Mutating a nanobody against a Tropheryma whipplei protein

The target is an Fe-S metabolism associated domain-containing protein from Tropheryma whipplei.

Target sequence: MTSALEKIRDDFIAIPEGERLNLLLYFSDSLPPLPDHASSLVNREVPECQSPLSFLLEVKENRVYIWAYAPKEAPTTRGFASIVVQGIYGETVENALGVPSDFPLTLGLTRLVSPLRLRGMSAFIARVKAML

Starting nanobody, numbered sequentially along the chain: QVQLVESGGGLVQPRGSLRLSCAASGFKFIITSMSWYRQAPGKEREMVSTISRILGTTNYSDSVKGRFTISRDNAKNTVYLHMNSLKPEDTAVYYCNAETYRESPWGQGTQVTVSS

Folding the sequences together gives this model.
């Protein structure tokens, strides 16, 4: 588990359920840009997601660096991608592997986001961990 | 990269007022907690005030409570420290600190000098 993901989960749980989609949209707007060296990295797709989602990943000195792309027309997917990227970026391989693949279920969004989308985000995390 | 730039320091007389600013870039400001710290010569850096991400909850050290006010302008990605009733013991370099989900960068500091 990563300290960043714990903080993100705590922020979602601390606010009223009716505000959680707004927080997800703030994450959507905060998705970090792809790196300058994106063309030197292998683009990997997450086909389990209903909306387009792809990511780039590299490991340097036992630390994970990750970036993602999701279109602005898919703000829920983009928001979850932002959470995963910001939660794992710069973390050790051990801490990243410690992230439960069902982490998206812990954000208190099960009444607000379809089970299919949540499973897609769990698959994204599983694919990230498989590369470590 | 996250960058923080403080400004607004200077020389001020006791019981005077001053406003510090900290401009932030490279992150989404609303999901970042912001703080002011200060360090006087020969002393350790100490917390002055904080304003939390999302809810905007403010906290103050006992030494500044009632005299200083922290605020944030999310549209300008800027946090302010409004300092009133300044005392010589408030003399220090004031540092802006941001707490994102992954890192806690510092600004370079701005000098505040309170002298008679």
């Amino acid at each position: 588990m990563t300290s960043a993901l714990e903080k993100i989960r705590d922020d979602f749980i601390a606010i009223p359920e009716g505000e959680r989609l707004n927080l997800l949209l703030y994450f959507s707007d905060s998705l970090p840009p792809l790196p300058d060296h994106a063309s030197s990295l292998v683009n990997r797709e997450v086909p389990e997601c209903q909306s387009p989602l792809s990511f780039l990943l590299e490991v340097k000195e036992n630390r994970v660096y990750i970036w993602a792309y999701a279109p602005k027309e898919a703000p829920t997917t983009r928001g979850f991608a932002s959470i995963v990227v910001q939660g794992i970026y710069g973390e050790t391989v051990e801490n990243a592997l410690g992230v439960p693949s069902d982490f998206p279920l812990t954000l208190g969004l099960t009444r607000l986001v379809s089970p299919l989308r949540l499973r897609g985000m769990s698959a994204f995390i599983a694919r990230v961990k498989a590369m470590l | 990269q996250v960058q923080l730039v403080e400004s607004g320091g200077g020389l001020v007389q006791p019981r005077g007022s001053l406003r510090l600013s900290c401009a932030a870039s490279g992150f989404k400001f609303i999901i970042t907690s912001m703080s002011w710290y200060r360090q006087a010569p020969g002393k350790e850096r100490e917390m002055v005030s904080t304003i939390s991400r999302i809810l905007g909850t403010t906290n103050y050290s006992d030494s500044v409570k009632g005299r200083f006010t922290i605020s944030r302008d999310n549209a300008k990605n800027t946090v302010y420290l409004h300092m009133n009733s300044l005392k010589p013991e408030d003399t220090a370099v004031y540092y802006c600190n941001a707490e994102t989900y992954r890192e806690s960068p510092w600004g370079q500091g701005t000098q505040v000098t309170v002298s008679s």

All structures and effects described here come from computational predictions, assessed at the binding interface rather than measured.

What does Y101F do in the nanobody's CDR3? It is predicted to be damaging relative to the starting design, our first reference. Y101 rests against the target's A4, K7, I8, D11 and F27, and forms a hydrogen bond with D11. Phenylalanine keeps the ring but lacks the hydroxyl, and the mutant cannot be placed reliably on the target. That suggests the hydrogen bond helps anchor the ring.

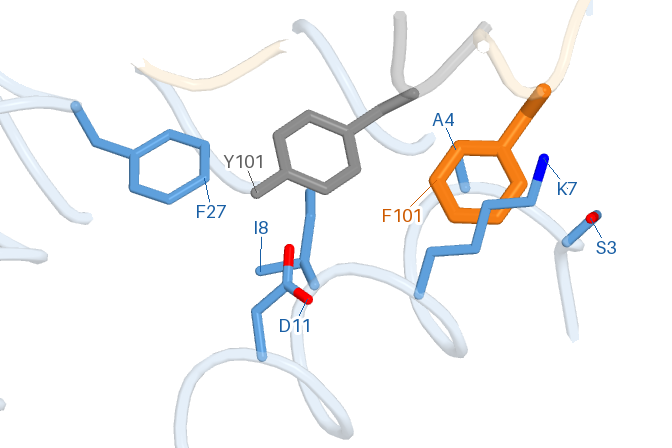
Y101F laid onto the reference pose near target K7, I8, D11 and F27, with the old side chain gray, the new one orange and target residues blue. Each close-up shows one of several predicted models, with close polar atoms joined by dashes; the text counts only contacts that most of the models share.

How does I54S fare in CDR2? This mutation is expected to reduce affinity. In the reference, I54 packs against target D11 and L23, while the mutant has no convincing binding pose. Serine is small and polar, so it probably cannot cover the hydrophobic surface that L23 offers.

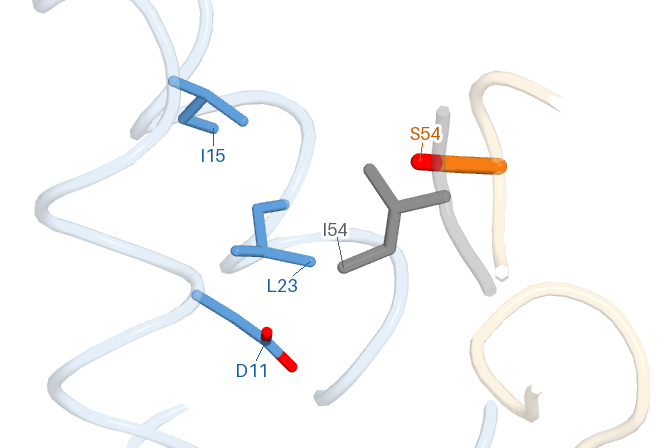
I54S laid onto the reference pose, with target D11, I15 and L23.

What happens when R53N in CDR2 is combined with T100L in CDR3? The pair is predicted to be damaging. R53 lies against target D11 and forms a salt bridge with it, whereas T100 only grazes target K7. The mutant's position on the target is uncertain. Losing the positive charge beside D11 is a plausible cause, but the leucine could also contribute.

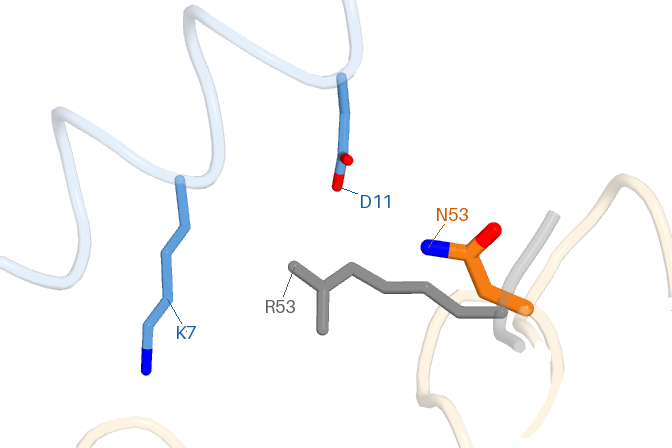
R53N from the double mutant, laid onto the reference pose beside target K7 and D11.

What about T57I, further along CDR2? It is predicted to be advantageous, and the mutant becomes the reference. Neither threonine nor isoleucine makes a lasting contact with the target here. Elsewhere, the nanobody's K28 gains a salt bridge with target D29, and Y101 loses touch with target A4. Any effect seems indirect, and these shifts do not clearly explain it.

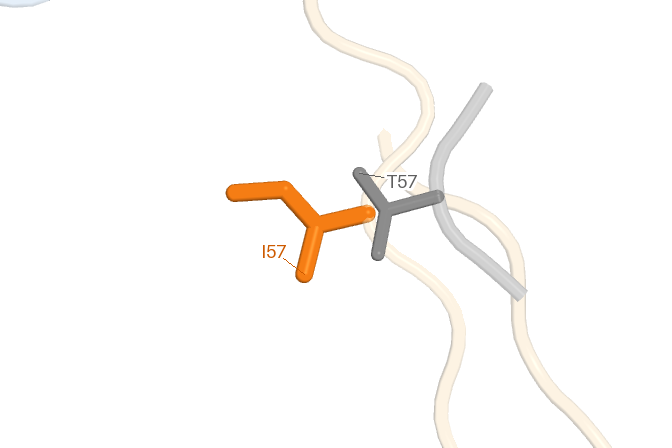
T57I, with no target residue close enough to be drawn.

What is the effect of R102S in CDR3? The mutation is expected to reduce affinity sharply. R102 packs against Q86, in a target helix, and Y89, in a target loop. With serine, no dependable pose emerges. Arginine offers a long hydrocarbon stem as well as a charge, and serine is probably too short to replace that packing.

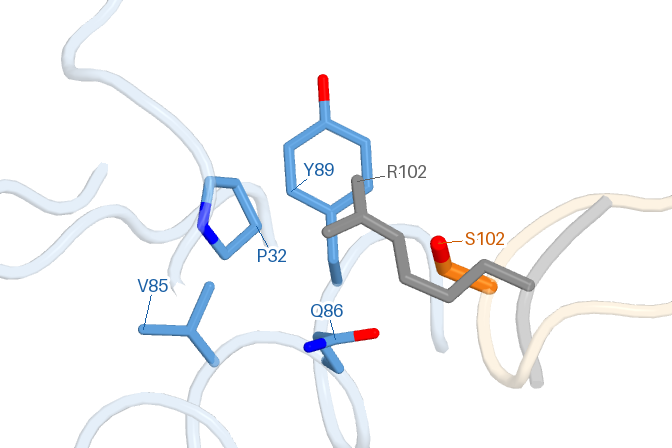
R102S, with target P32, V85, Q86 and Y89.

How does CDR1 respond to I31F? The prediction is that it is damaging. I31 sits on target F27, but phenylalanine contacts L23 and Y26 instead, and the nanobody's neighboring I30 loses its own contact with Y26. The bulky ring appears to rearrange this hydrophobic patch at its neighbor's expense.

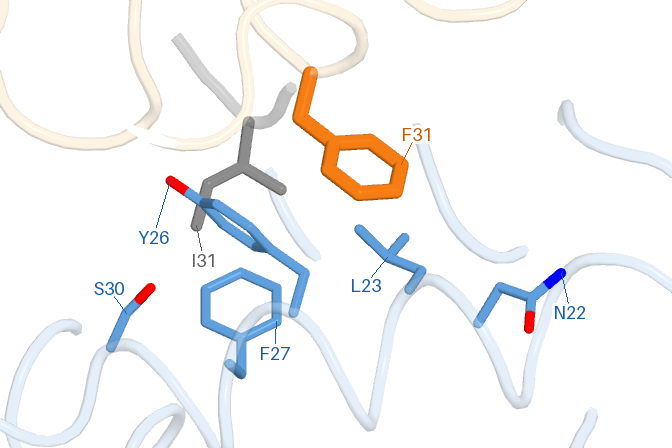
I31F, with target L23, Y26, F27 and S30.

Where does R102Y lead? Affinity is expected to fall. Tyrosine keeps arginine's contact with target Q86 but exchanges Y89 for A4, while the nanobody's I31 comes away from target F27. Size alone is apparently not enough at position 102, where a rigid ring may be the wrong shape to pack on Q86 and Y89 together.

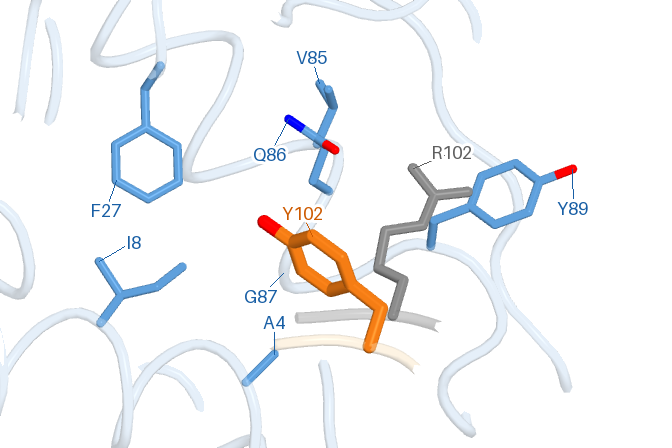
R102Y, with target A4, F27, Q86 and Y89.

What do I54V and R102E do together? They are predicted to be highly damaging. Valine shortens the side chain that meets target D11 and L23, and glutamate reverses the charge of the one that meets Q86 and Y89. The model finds no reliable placement for this mutant. Either change could disturb the packing, and their effects cannot be separated.

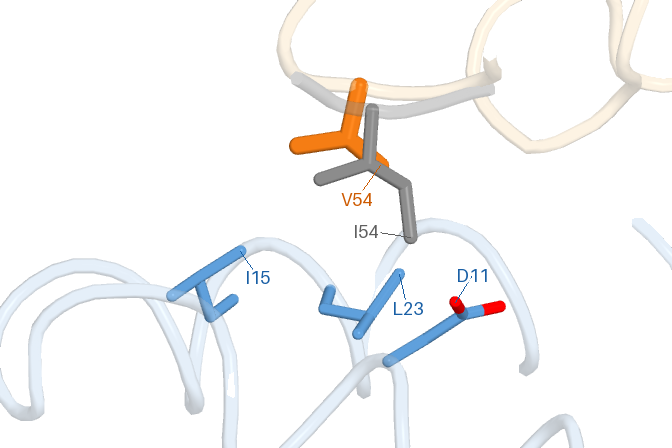
I54V from the double mutant, laid onto the reference pose near target D11, I15 and L23.

And I30V in CDR1 paired with Y101A? A large reduction in affinity is expected. In the reference, I30 contacts target Y26, and Y101 packs on K7, I8 and F27 while hydrogen bonding to D11. The mutant has no well-defined pose. Alanine removes both ring and hydroxyl, making it the likelier culprit given the Y101F result, though the shorter valine may add to the loss.

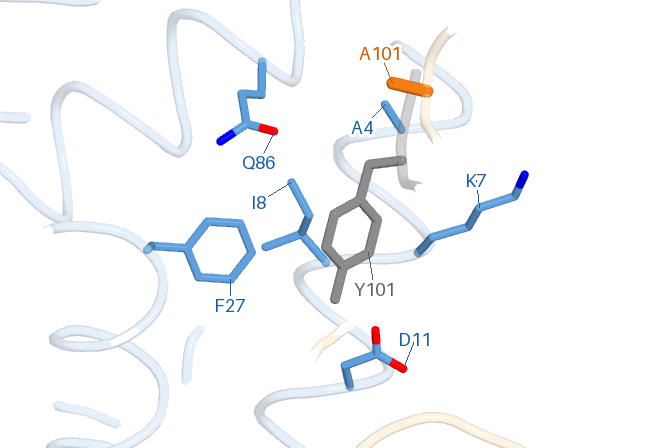
Y101A from the double mutant, laid onto the reference pose among target K7, I8, D11 and F27.

How does Y101E perform on its own? It is predicted to be severely damaging, and again the binding pose is uncertain. Glutamate could in principle pair with target K7. However, it also brings a negative charge toward D11, where tyrosine makes its hydrogen bond, and has no ring to lay against I8 and F27. This site seems to favor an aromatic side chain that can donate a hydrogen bond.

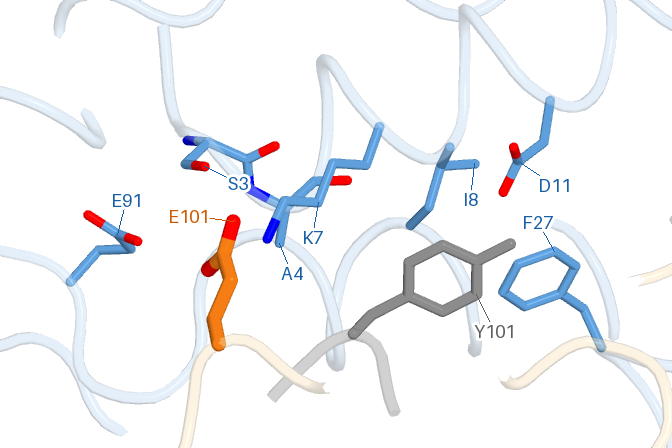
Y101E laid onto the reference pose, with target K7, I8, D11 and F27.

What comes of K28T in CDR1? The mutation is expected to enhance affinity, so it joins T57I in the reference. K28 packs on target Y26 and D29 and forms a salt bridge with D29, while threonine merely brushes Y26, D29 and S30. The contacts do not account for the gain. One possibility is that an exposed salt bridge repays little of the cost of holding a flexible lysine still.

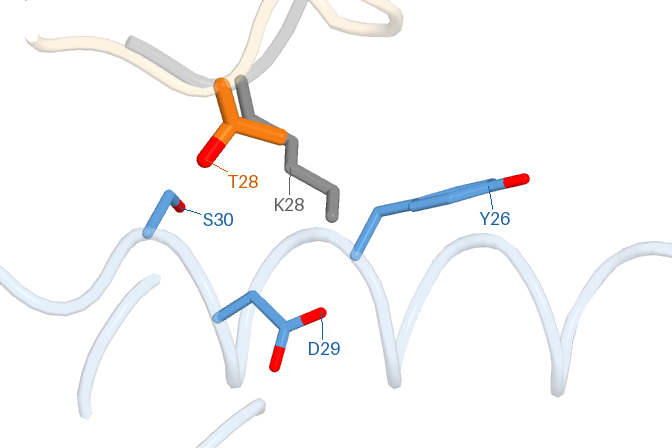
K28T, with target Y26, D29 and S30.

What follows from L55I in CDR2 together with R102K? This combination is predicted to be strongly damaging. L55 packs against I15 in a target loop, which isoleucine hardly reaches. At position 102, arginine's packing on target Q86 and Y89 gives way to lysine's hydrogen bonds with their backbone, a contact with A4 and a salt bridge with E91. Meanwhile, the nanobody's Y101 gains packing on target A4 and D11, but its E99 loses a salt bridge with target K7. The new interactions apparently fail to make up for those lost, although neither mutation can be singled out.

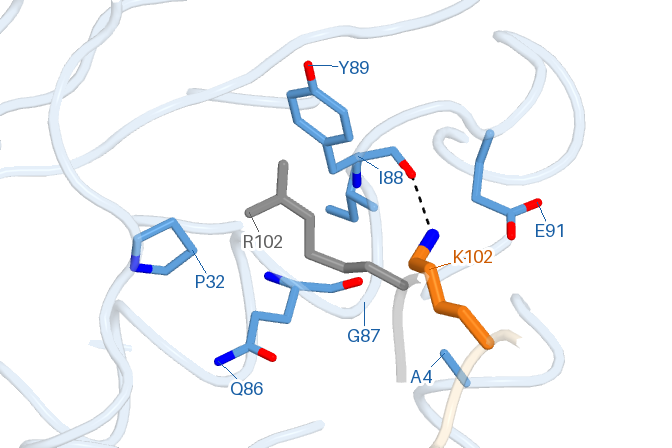
R102K from the double mutant, with target A4, Q86, Y89 and E91.

What does I31L change? It is predicted to be advantageous and is carried into the reference. Leucine retains isoleucine's contact with target F27 and adds Y26, while the nanobody's Y101 gains packing against target D11. Leucine branches one carbon further from the backbone, which may let it reach both aromatic rings without the disruption seen with phenylalanine.

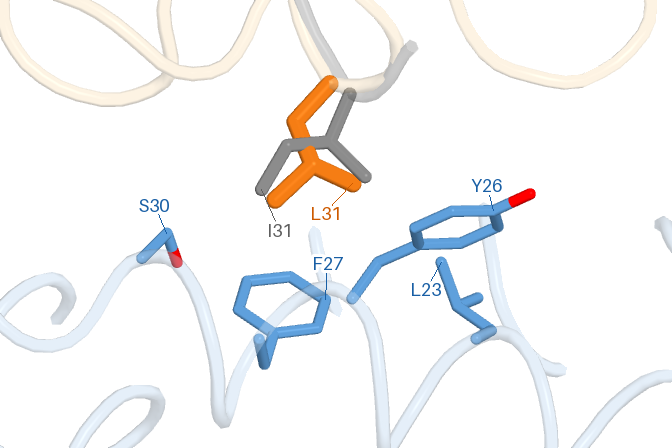
I31L, with target L23, Y26, F27 and S30.

How do the adjacent mutations I54Q and L55I fare? They are expected to reduce affinity substantially. I54 and L55 form a hydrophobic pair, the first against target D11 and L23 and the second against I15, and the mutant cannot be positioned with confidence. Glutamine's polar amide may suit L23 poorly, and isoleucine may again fall short of I15. L55I is present in both this mutant and the R102K one, so its own effect is unknown.

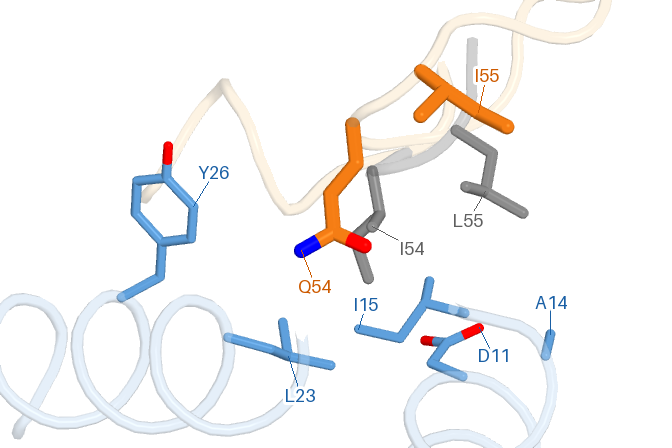
I54Q and L55I laid onto the reference pose, with target D11, I15 and L23.

What about S33T in CDR1? It is predicted to be tolerated, with essentially no change, and the reference keeps its serine. Neither residue touches the target consistently, so the extra methyl group probably has little to gain or disturb.

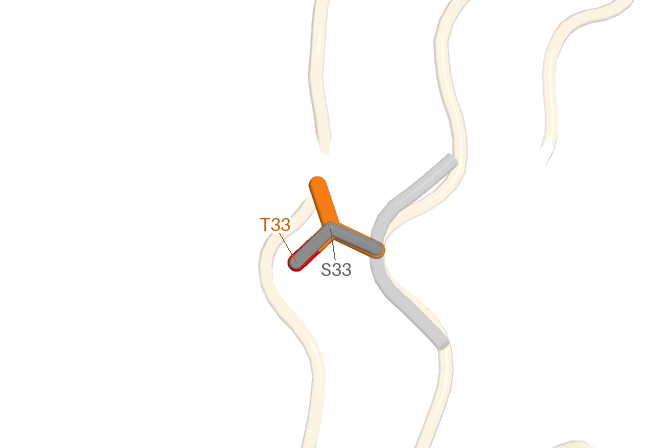
S33T, with no target residue near enough to be shown.

What results from combining I30F with R102I? The pair is expected to enhance affinity, and both mutations enter the reference. The partners stay the same: position 30 packs on target Y26, and position 102 on Q86 and Y89. Phenylalanine may offer Y26 a broader surface, and isoleucine may supply the nonpolar packing of arginine's stem. Neither is tested alone, so the credit belongs to the pair, but a positive charge at 102 does not appear essential.

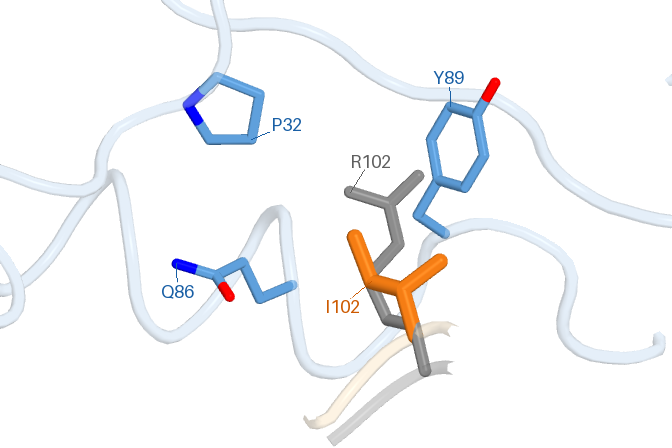
R102I from the double mutant, with target P32, Q86 and Y89.

How does L55F turn out? It is predicted to be damaging. Phenylalanine keeps leucine's contact with target I15 and adds A14, but the nanobody's R53 loses its packing against target D11. The larger ring may nudge CDR2 out of position, gaining a peripheral contact at the cost of a more useful one.

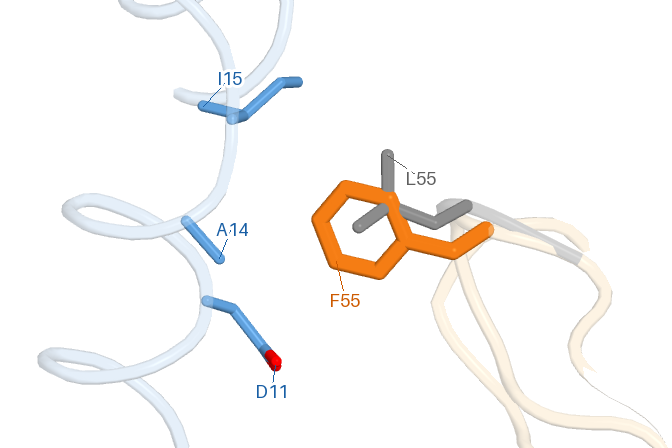
L55F, with target D11, A14 and I15.

The best design overall carries K28T, I30F, I31L, T57I and R102I. It has a confidently modelled interface and is expected to have much higher affinity than the starting nanobody.

Final sequence: QVQLVESGGGLVQPRGSLRLSCAASGFTFFLTSMSWYRQAPGKEREMVSTISRILGITNYSDSVKGRFTISRDNAKNTVYLHMNSLKPEDTAVYYCNAETYIESPWGQGTQVTVSS

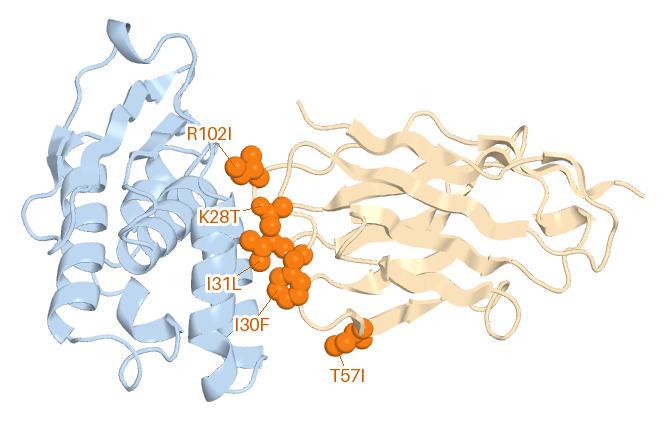
The whole final complex, with the target pale blue, the nanobody pale orange and side chains that differ from the start as orange spheres.

For this target, the predictions favor hydrophobic packing supported by a few well-placed polar contacts. Nanobody position 101 is best served by tyrosine, with its ring against target K7, I8 and F27 and a hydrogen bond to D11. The favored design also keeps two salt bridges, from its R53 to target D11 and from its E99 to target K7.

Around these, the predictions favor nonpolar side chains of particular shapes: leucine at 31 against target Y26 and F27, isoleucine at 54 against D11 and L23, and leucine at 55 against I15. Phenylalanine at 30 against Y26 and isoleucine at 102 against Q86 and Y89 are favored as a pair. Threonine suits position 28, near target S30, and isoleucine suits 57, though contacts explain neither preference.

The predictions argue against replacing Y101, putting serine at 54 or 102, and introducing aromatic rings at 31, 55 or 102. They also caution against judging a mutation by its new salt bridges or contacts alone, since gains in one place can come with losses elsewhere on the interface.